# Shaping a helical minibinder against 26715_t:CDS:1

The binder covered a largely helical surface near the N-terminus of 26715_t:CDS:1, a Gigasporaceae protein, where nonpolar side chains lay among charged ones. The target chain may be only one domain of the protein.

Target sequence: MDTNIAKLFQTVAASSDYNDAFMMYKKIKDEGNNDFKRQIKFKMGLHLLAGVGCYKNIAEGCKFIIEAGRLGLSDAIRWTKDHGNKDDYSAGEASKIFFR

The starting 78-residue minibinder: VDDEAVEFLRRLLSARRSVRSSPRPDRRRNAREAIRSFRRLFRRFSGFSPELLRILRILADDLMEALEREVEEEEDDD

All structures and changes in binding described here were predicted, and none was measured.

The binder initially met the target with its first and third helices. Its V6, L9, L13, L52, I55, L56 and L59 covered a nonpolar patch that included target I5, L8, F9, V12, M24 and I28. Binder R17 and R20 formed salt bridges with target D20, binder R54 with target E31, and binder D62 with target K27. Each design was made from, and compared with, the best so far, called the incumbent. Substitutions always refer to the binder.

## Design 1

The A5->S, R17->M, S49->F and L52->I form was predicted to grip the target far less tightly, and the starting design remained the incumbent. No reliable pose emerged. Methionine could not keep R17's salt bridge to target D20, and isoleucine reshaped a side chain that had lain against target I5 and F9. Either could have mattered.

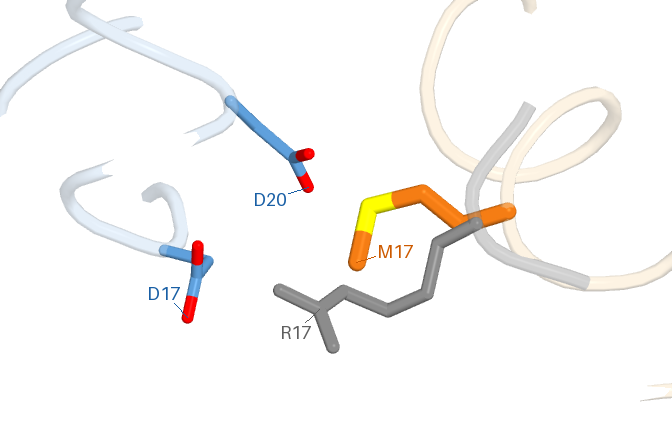
R17->M overlaid on the earlier pose near target D17 and D20, with the old side chain gray, the new one orange and target residues blue. In every panel, a dashed line is a polar contact in that particular model; some don't hold up in repeat predictions, and the text doesn't count them.

## Design 2

After V6->A, L13->M, D62->Y and D76->A, predicted binding improved, and this design became the incumbent. The pose shifted. On helix 3, position 62 traded its salt bridge with target K27 for a hydrogen bond to target D20 and contact with target M23 and M24. Tyrosine suits such a mixed site, offering both a ring and a hydroxyl.

On helix 1, A6 met target K7, where valine had met L8 and V12, and M13 reached target T11 and S15, where leucine had met M24. Position 76 stayed clear of the interface. No single substitution could be credited.

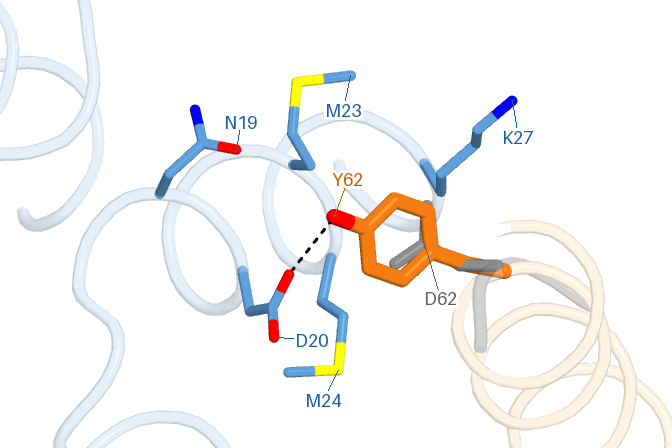
D62->Y near target N19, D20, M23, M24 and K27, with the old binder overlaid on the new pose.

## Design 3

L52->M was expected to leave the binder holding the target less tightly, and was discarded. Methionine touched the same target N4, I5 and L8, but binder M13 lost target S15 and binder L56 lost target L8. Leucine's branched, less flexible shape may have seated helix 3 better.

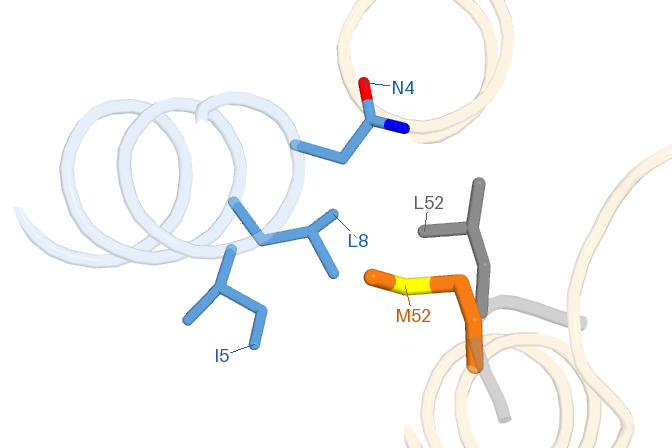
L52->M beside target N4, I5 and L8.

## Design 4

Where D2->Q, A6->K, R17->K and I58->V were made, computed affinity slipped, so the incumbent stood. The smaller valine kept target K27 and I28 but lost E31. Lysine at position 6 put a positive charge against target K7, plausibly a further cost. Positions 2 and 17 only grazed the target, before and after.

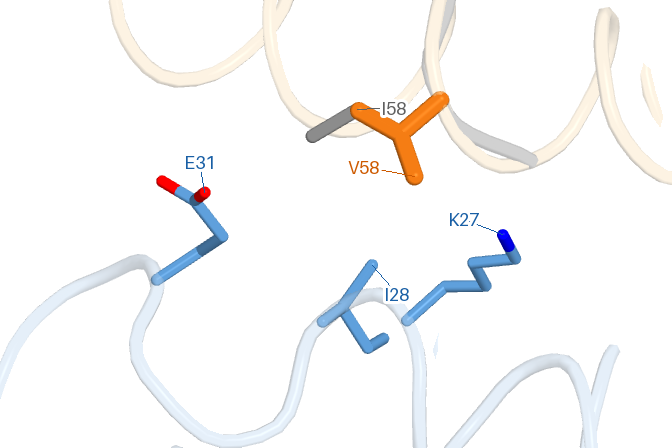
I58->V beside target K27, I28 and E31.

## Design 5

In the modelling, R17->W, R20->E, L59->E and Y62->F severely compromised binding, and none was kept. The complex could not be placed reliably. L59 had rested on target V12, M24 and I28, a poor environment for a carboxylate. R20->E reversed the charge that had paired with target D17, and phenylalanine lacked the hydroxyl for target D20.

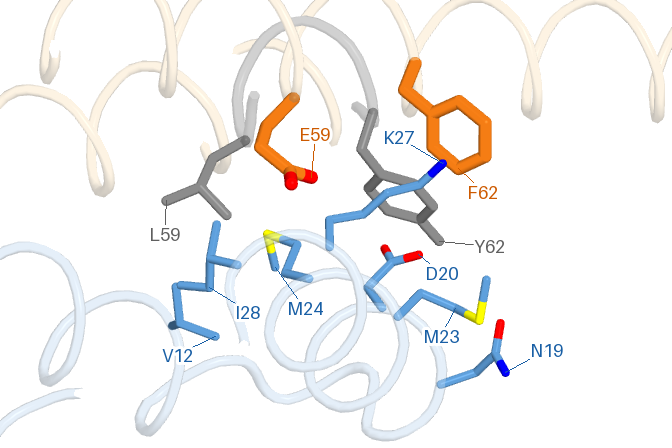
Y62->F and L59->E overlaid on the earlier pose near target V12, D20, M23, M24 and I28.

## Design 6

The D2->S, L9->H, R16->K and R20->H variant was dropped, with much worse predicted binding. It too lacked a dependable pose. Histidine brought polarity to L9's contact with target L8 and T11. Being mostly uncharged, it was also an unlikely replacement for R20's salt bridge to target D17. Lysine preserved the charge of R16, the partner of target D20, but shortened its reach.

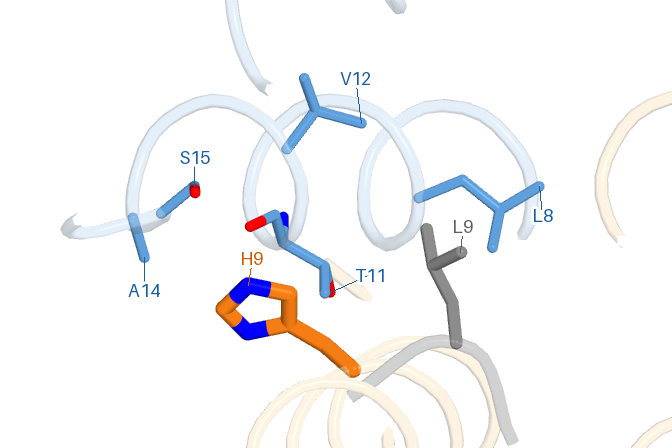
L9->H overlaid on the earlier pose near target L8, T11, V12, A14 and S15.

## Design 7

The A5->N, S49->A, L52->F and Y62->F form had a much weaker predicted grip and was set aside. F62 still met target M23 and M24 and added K27, but lost the hydrogen bond to D20. F52 kept leucine's partners, yet binder E51 and I55 lost target I5 and binder L56 lost target L8. The missing hydroxyl and the bulk at 52 were both plausible causes. Positions 5 and 49 made no lasting contact.

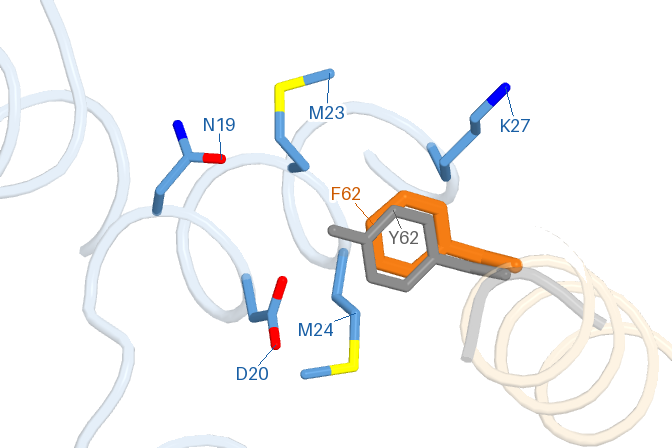
Y62->F beside target N19, D20, M23, M24 and K27.

## Design 8

After D3->Q, predicted binding was reduced, and aspartate stayed. Both side chains, near the start of helix 1, touched target K7, and binder I55 even gained target F36. The contacts did not explain the loss, but removing a negative charge beside a lysine could have.

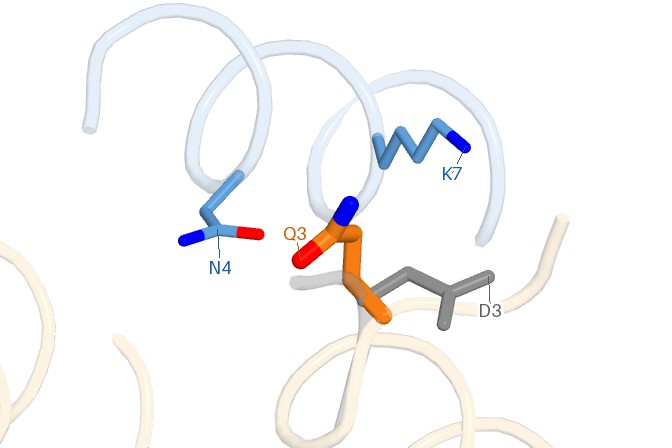
D3->Q beside target N4 and K7.

## Design 9

A6->L was expected to leave the binder far more loosely bound, and was rejected. Leucine kept target K7 and added L8. However, binder L9 lost target L8, and binder E51 and L52 lost target I5. The larger side chain apparently displaced its neighbors, so an added contact came at the expense of the overall fit.

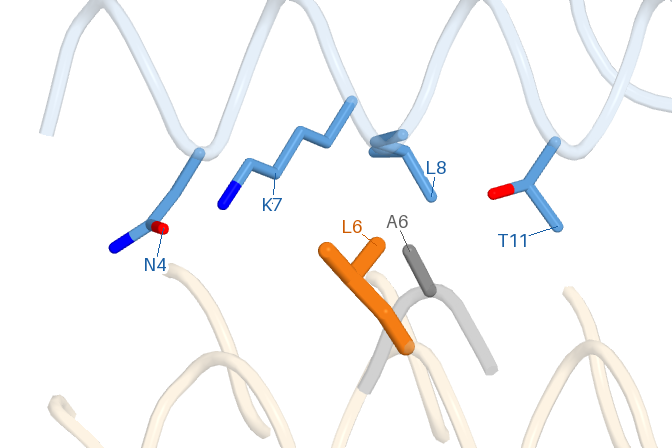
A6->L beside target N4, K7, L8 and T11.

## Design 10

With I55->A, computed affinity fell, so isoleucine was retained. It had lain against target I5 and E31, whereas alanine only brushed target L8 and I28. Binder R54 gained contact with target E31, but binder E51 lost target I5. Truncation probably left this part of the interface underfilled.

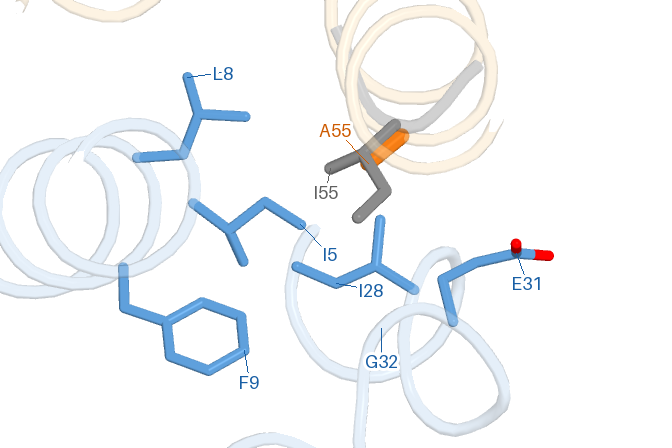
I55->A among target I5, L8, F9, I28, E31 and G32.

## Design 11

According to the prediction, A5->V, I58->F, L59->I and Y62->L badly compromised binding, leaving the incumbent in place. No trustworthy pose was available for comparison. Leucine at 62 could not hydrogen-bond to target D20, phenylalanine added bulk near target K27, I28 and E31, and isoleucine moved the branch point at 59. Staying nonpolar had not been enough.

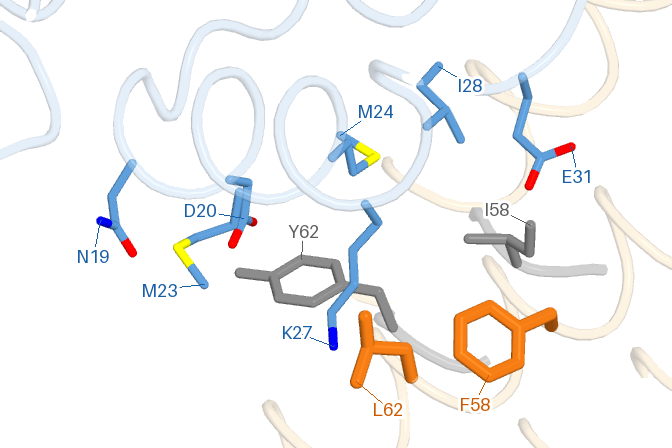
Y62->L and I58->F overlaid on the earlier pose near target D20, M23, M24, K27, I28 and E31.

## Design 12

The V1->S variant was a keeper, predicted to bind better, and became the incumbent. Neither residue at the binder's N-terminus made lasting contact with the target, so the interface offered no explanation. A polar side chain may simply have suited an exposed end.

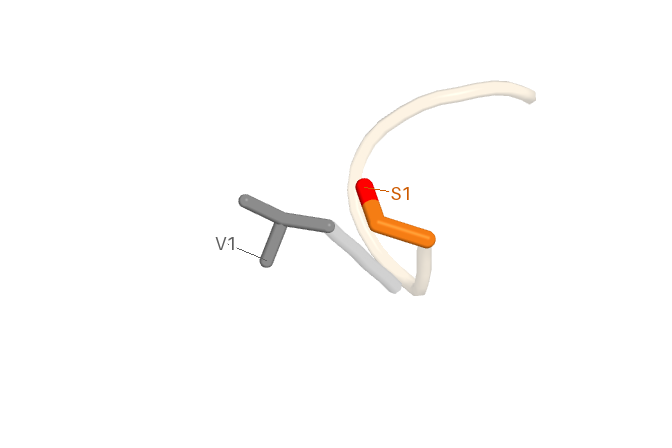
V1->S, with no target residue close enough to draw.

## Design 13

The E68->R form was predicted to grip about as tightly as the incumbent and was not adopted. This helix 3 position stayed off the target with either residue, which probably explains why a charge reversal mattered so little.

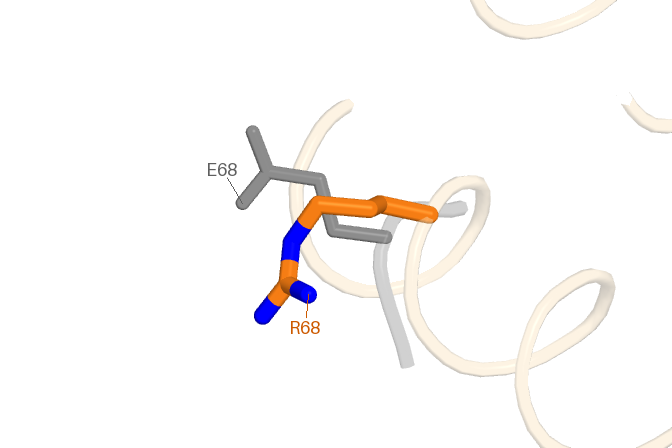
E68->R, with no target residue near enough to show.

## Design 14

After D2->A, S14->D, N30->L and I58->L, predicted binding improved, and all four passed into the new incumbent. A2 settled against target N4, which aspartate had only skimmed. L58 kept target I28 and E31 but released K27, which binder Y62 now touched. Binder R20 added a salt bridge to target D20, and binder I55 gained target L8.

Positions 14 and 30 stayed off the interface. The gain could have reflected a better overall fit, but belonged to the set as a whole.

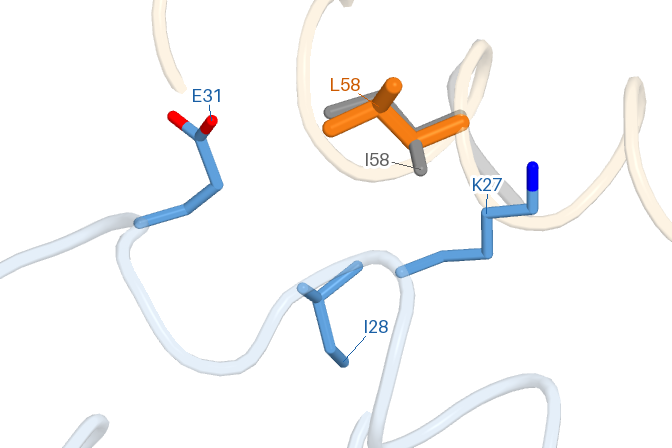
I58->L beside target K27, I28 and E31.

## Design 15

R10->L, R54->L, I55->L and L59->F were expected to loosen binding greatly, and were discarded. Nonpolar contact actually spread: L10 met target T11, L54 met target F36, L55 added target F9, and F59 added target F9 and Y25. But R54's salt bridge to target E31 disappeared, binder L9 lost target L8, and binder M13 lost target T11. The new contacts apparently did not repay a lost charge pair and a disturbed helix 1.

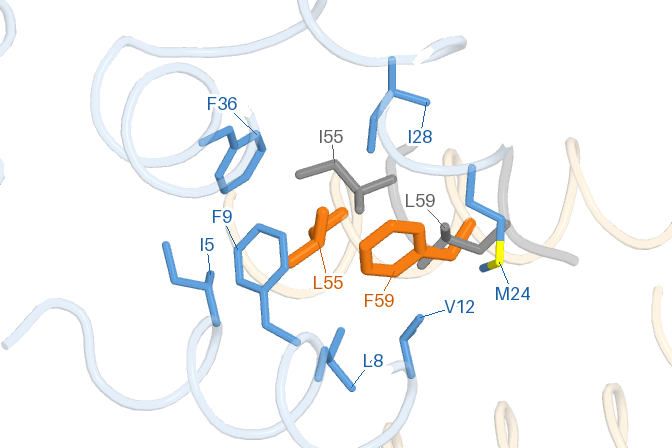
I55->L and L59->F among target I5, L8, F9, V12, M24, I28 and F36.

## Design 16

Where L56->V was made, computed affinity slipped, so leucine stayed. Valine lost target L8 and only grazed F9. Binder L9 also lost target L8, and the salt bridges from binder D3 to target K7 and binder R20 to target D17 opened. Leucine's longer reach seemed to help hold the arrangement together.

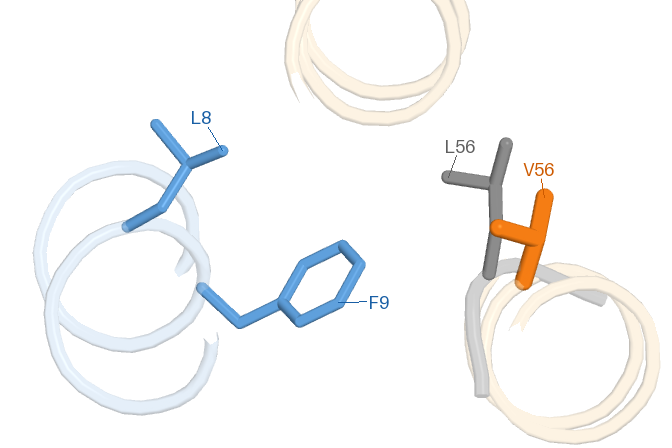
L56->V beside target L8 and F9.

## Design 17

In the modelling, R17->Q, L52->F, R54->A and I55->F compromised binding, and the incumbent stood. A54 gave up the salt bridge to target E31. F55 gained target I28 and G32 but lost L8, while F52 kept leucine's partners. Q17 reached target D17, and binder E65 paired with target K27, but binder A6, L9 and M13 each lost contact. The rings may have pushed helix 1 out of position.

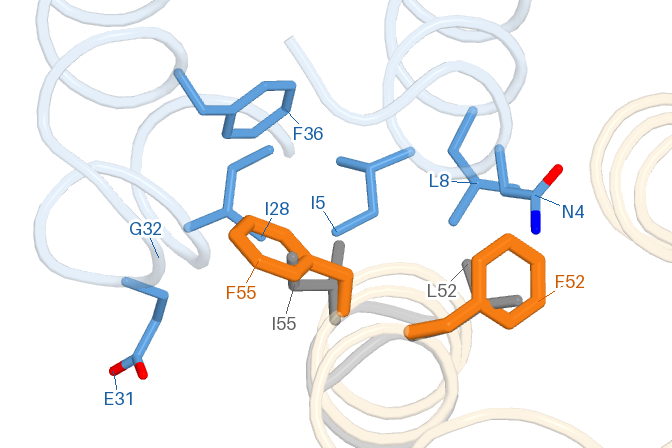
I55->F and L52->F near target N4, I5, L8, I28, E31, G32 and F36.

## Design 18

The R17->S variant brought no clear predicted gain or loss and was not kept. Arginine had only brushed target S16, and serine made no lasting contact. Position 17 had bridged to target D20 in the starting pose, but binder R16 and R20 now filled that role.

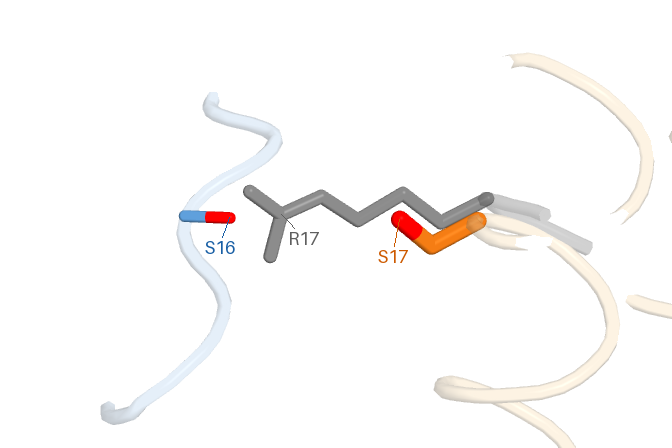
R17->S near target S16.

## Design 19

The A6->Y, R17->E, L56->E and L63->I form was predicted to grip far less tightly and was rejected. No credible pose emerged. Tyrosine added bulk where leucine had already fared badly, and E56 put a charge where leucine had met target L8. E17 brought an acid near the target's aspartates, while I63 reshaped a side chain that had touched target M24.

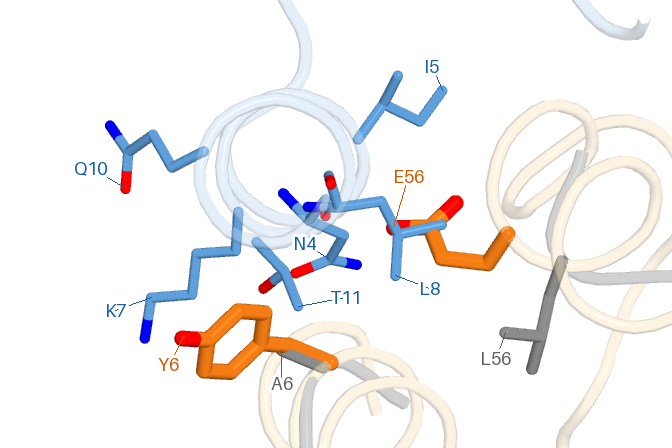
A6->Y and L56->E overlaid on the earlier pose near target N4, I5, K7, L8, Q10 and T11.

## What this target wants from a binder

Design 14 was the best overall, with a confidently modelled interface and far better predicted binding than the start. It carried V1->S, D2->A, V6->A, L13->M, S14->D, N30->L, I58->L, D62->Y and D76->A.

Final sequence: SADEAAEFLRRLMDARRSVRSSPRPDRRRLAREAIRSFRRLFRRFSGFSPELLRILRLLADYLMEALEREVEEEEADD

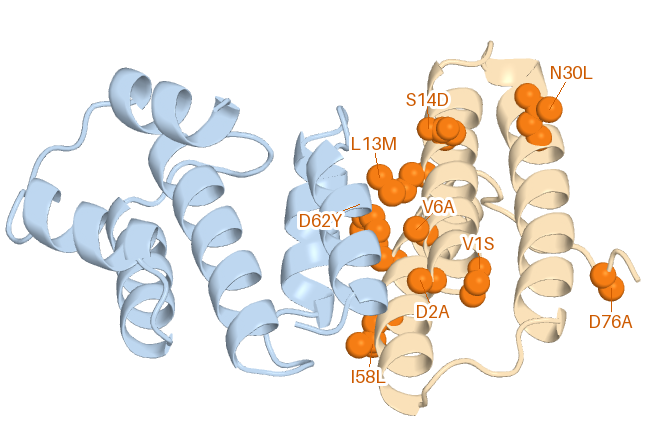
The final complex, with the target pale blue, the binder pale orange and side chains that differ from the start as orange spheres.

The predictions favored medium-sized aliphatic side chains over target I5, L8, V12, M24 and I28, supplied by binder L9, L52, I55, L56, L58, L59 and L63, with M13 alongside. Single substitutions supported leucine at 52 and 56, isoleucine over alanine at 55, and a small residue at 6.

Around that core, they favored complementary charges: binder D3 by target K7, binder R16 and R20 by target D17 and D20, and binder R54 by target E31. Binder Y62 offered a hydroxyl to target D20 and a ring to target M23 and M24. Of these, only D3 was tested alone. Binder positions 17 and 68 each tolerated a substitution, and serine was preferred to valine at position 1.

The predictions argued against bulk at binder position 6 and shorter side chains at 55 or 56. Designs that put charges or extra aromatic rings into the nonpolar core, or removed the tyrosine hydroxyl, also fared worse, although those substitutions always came with others.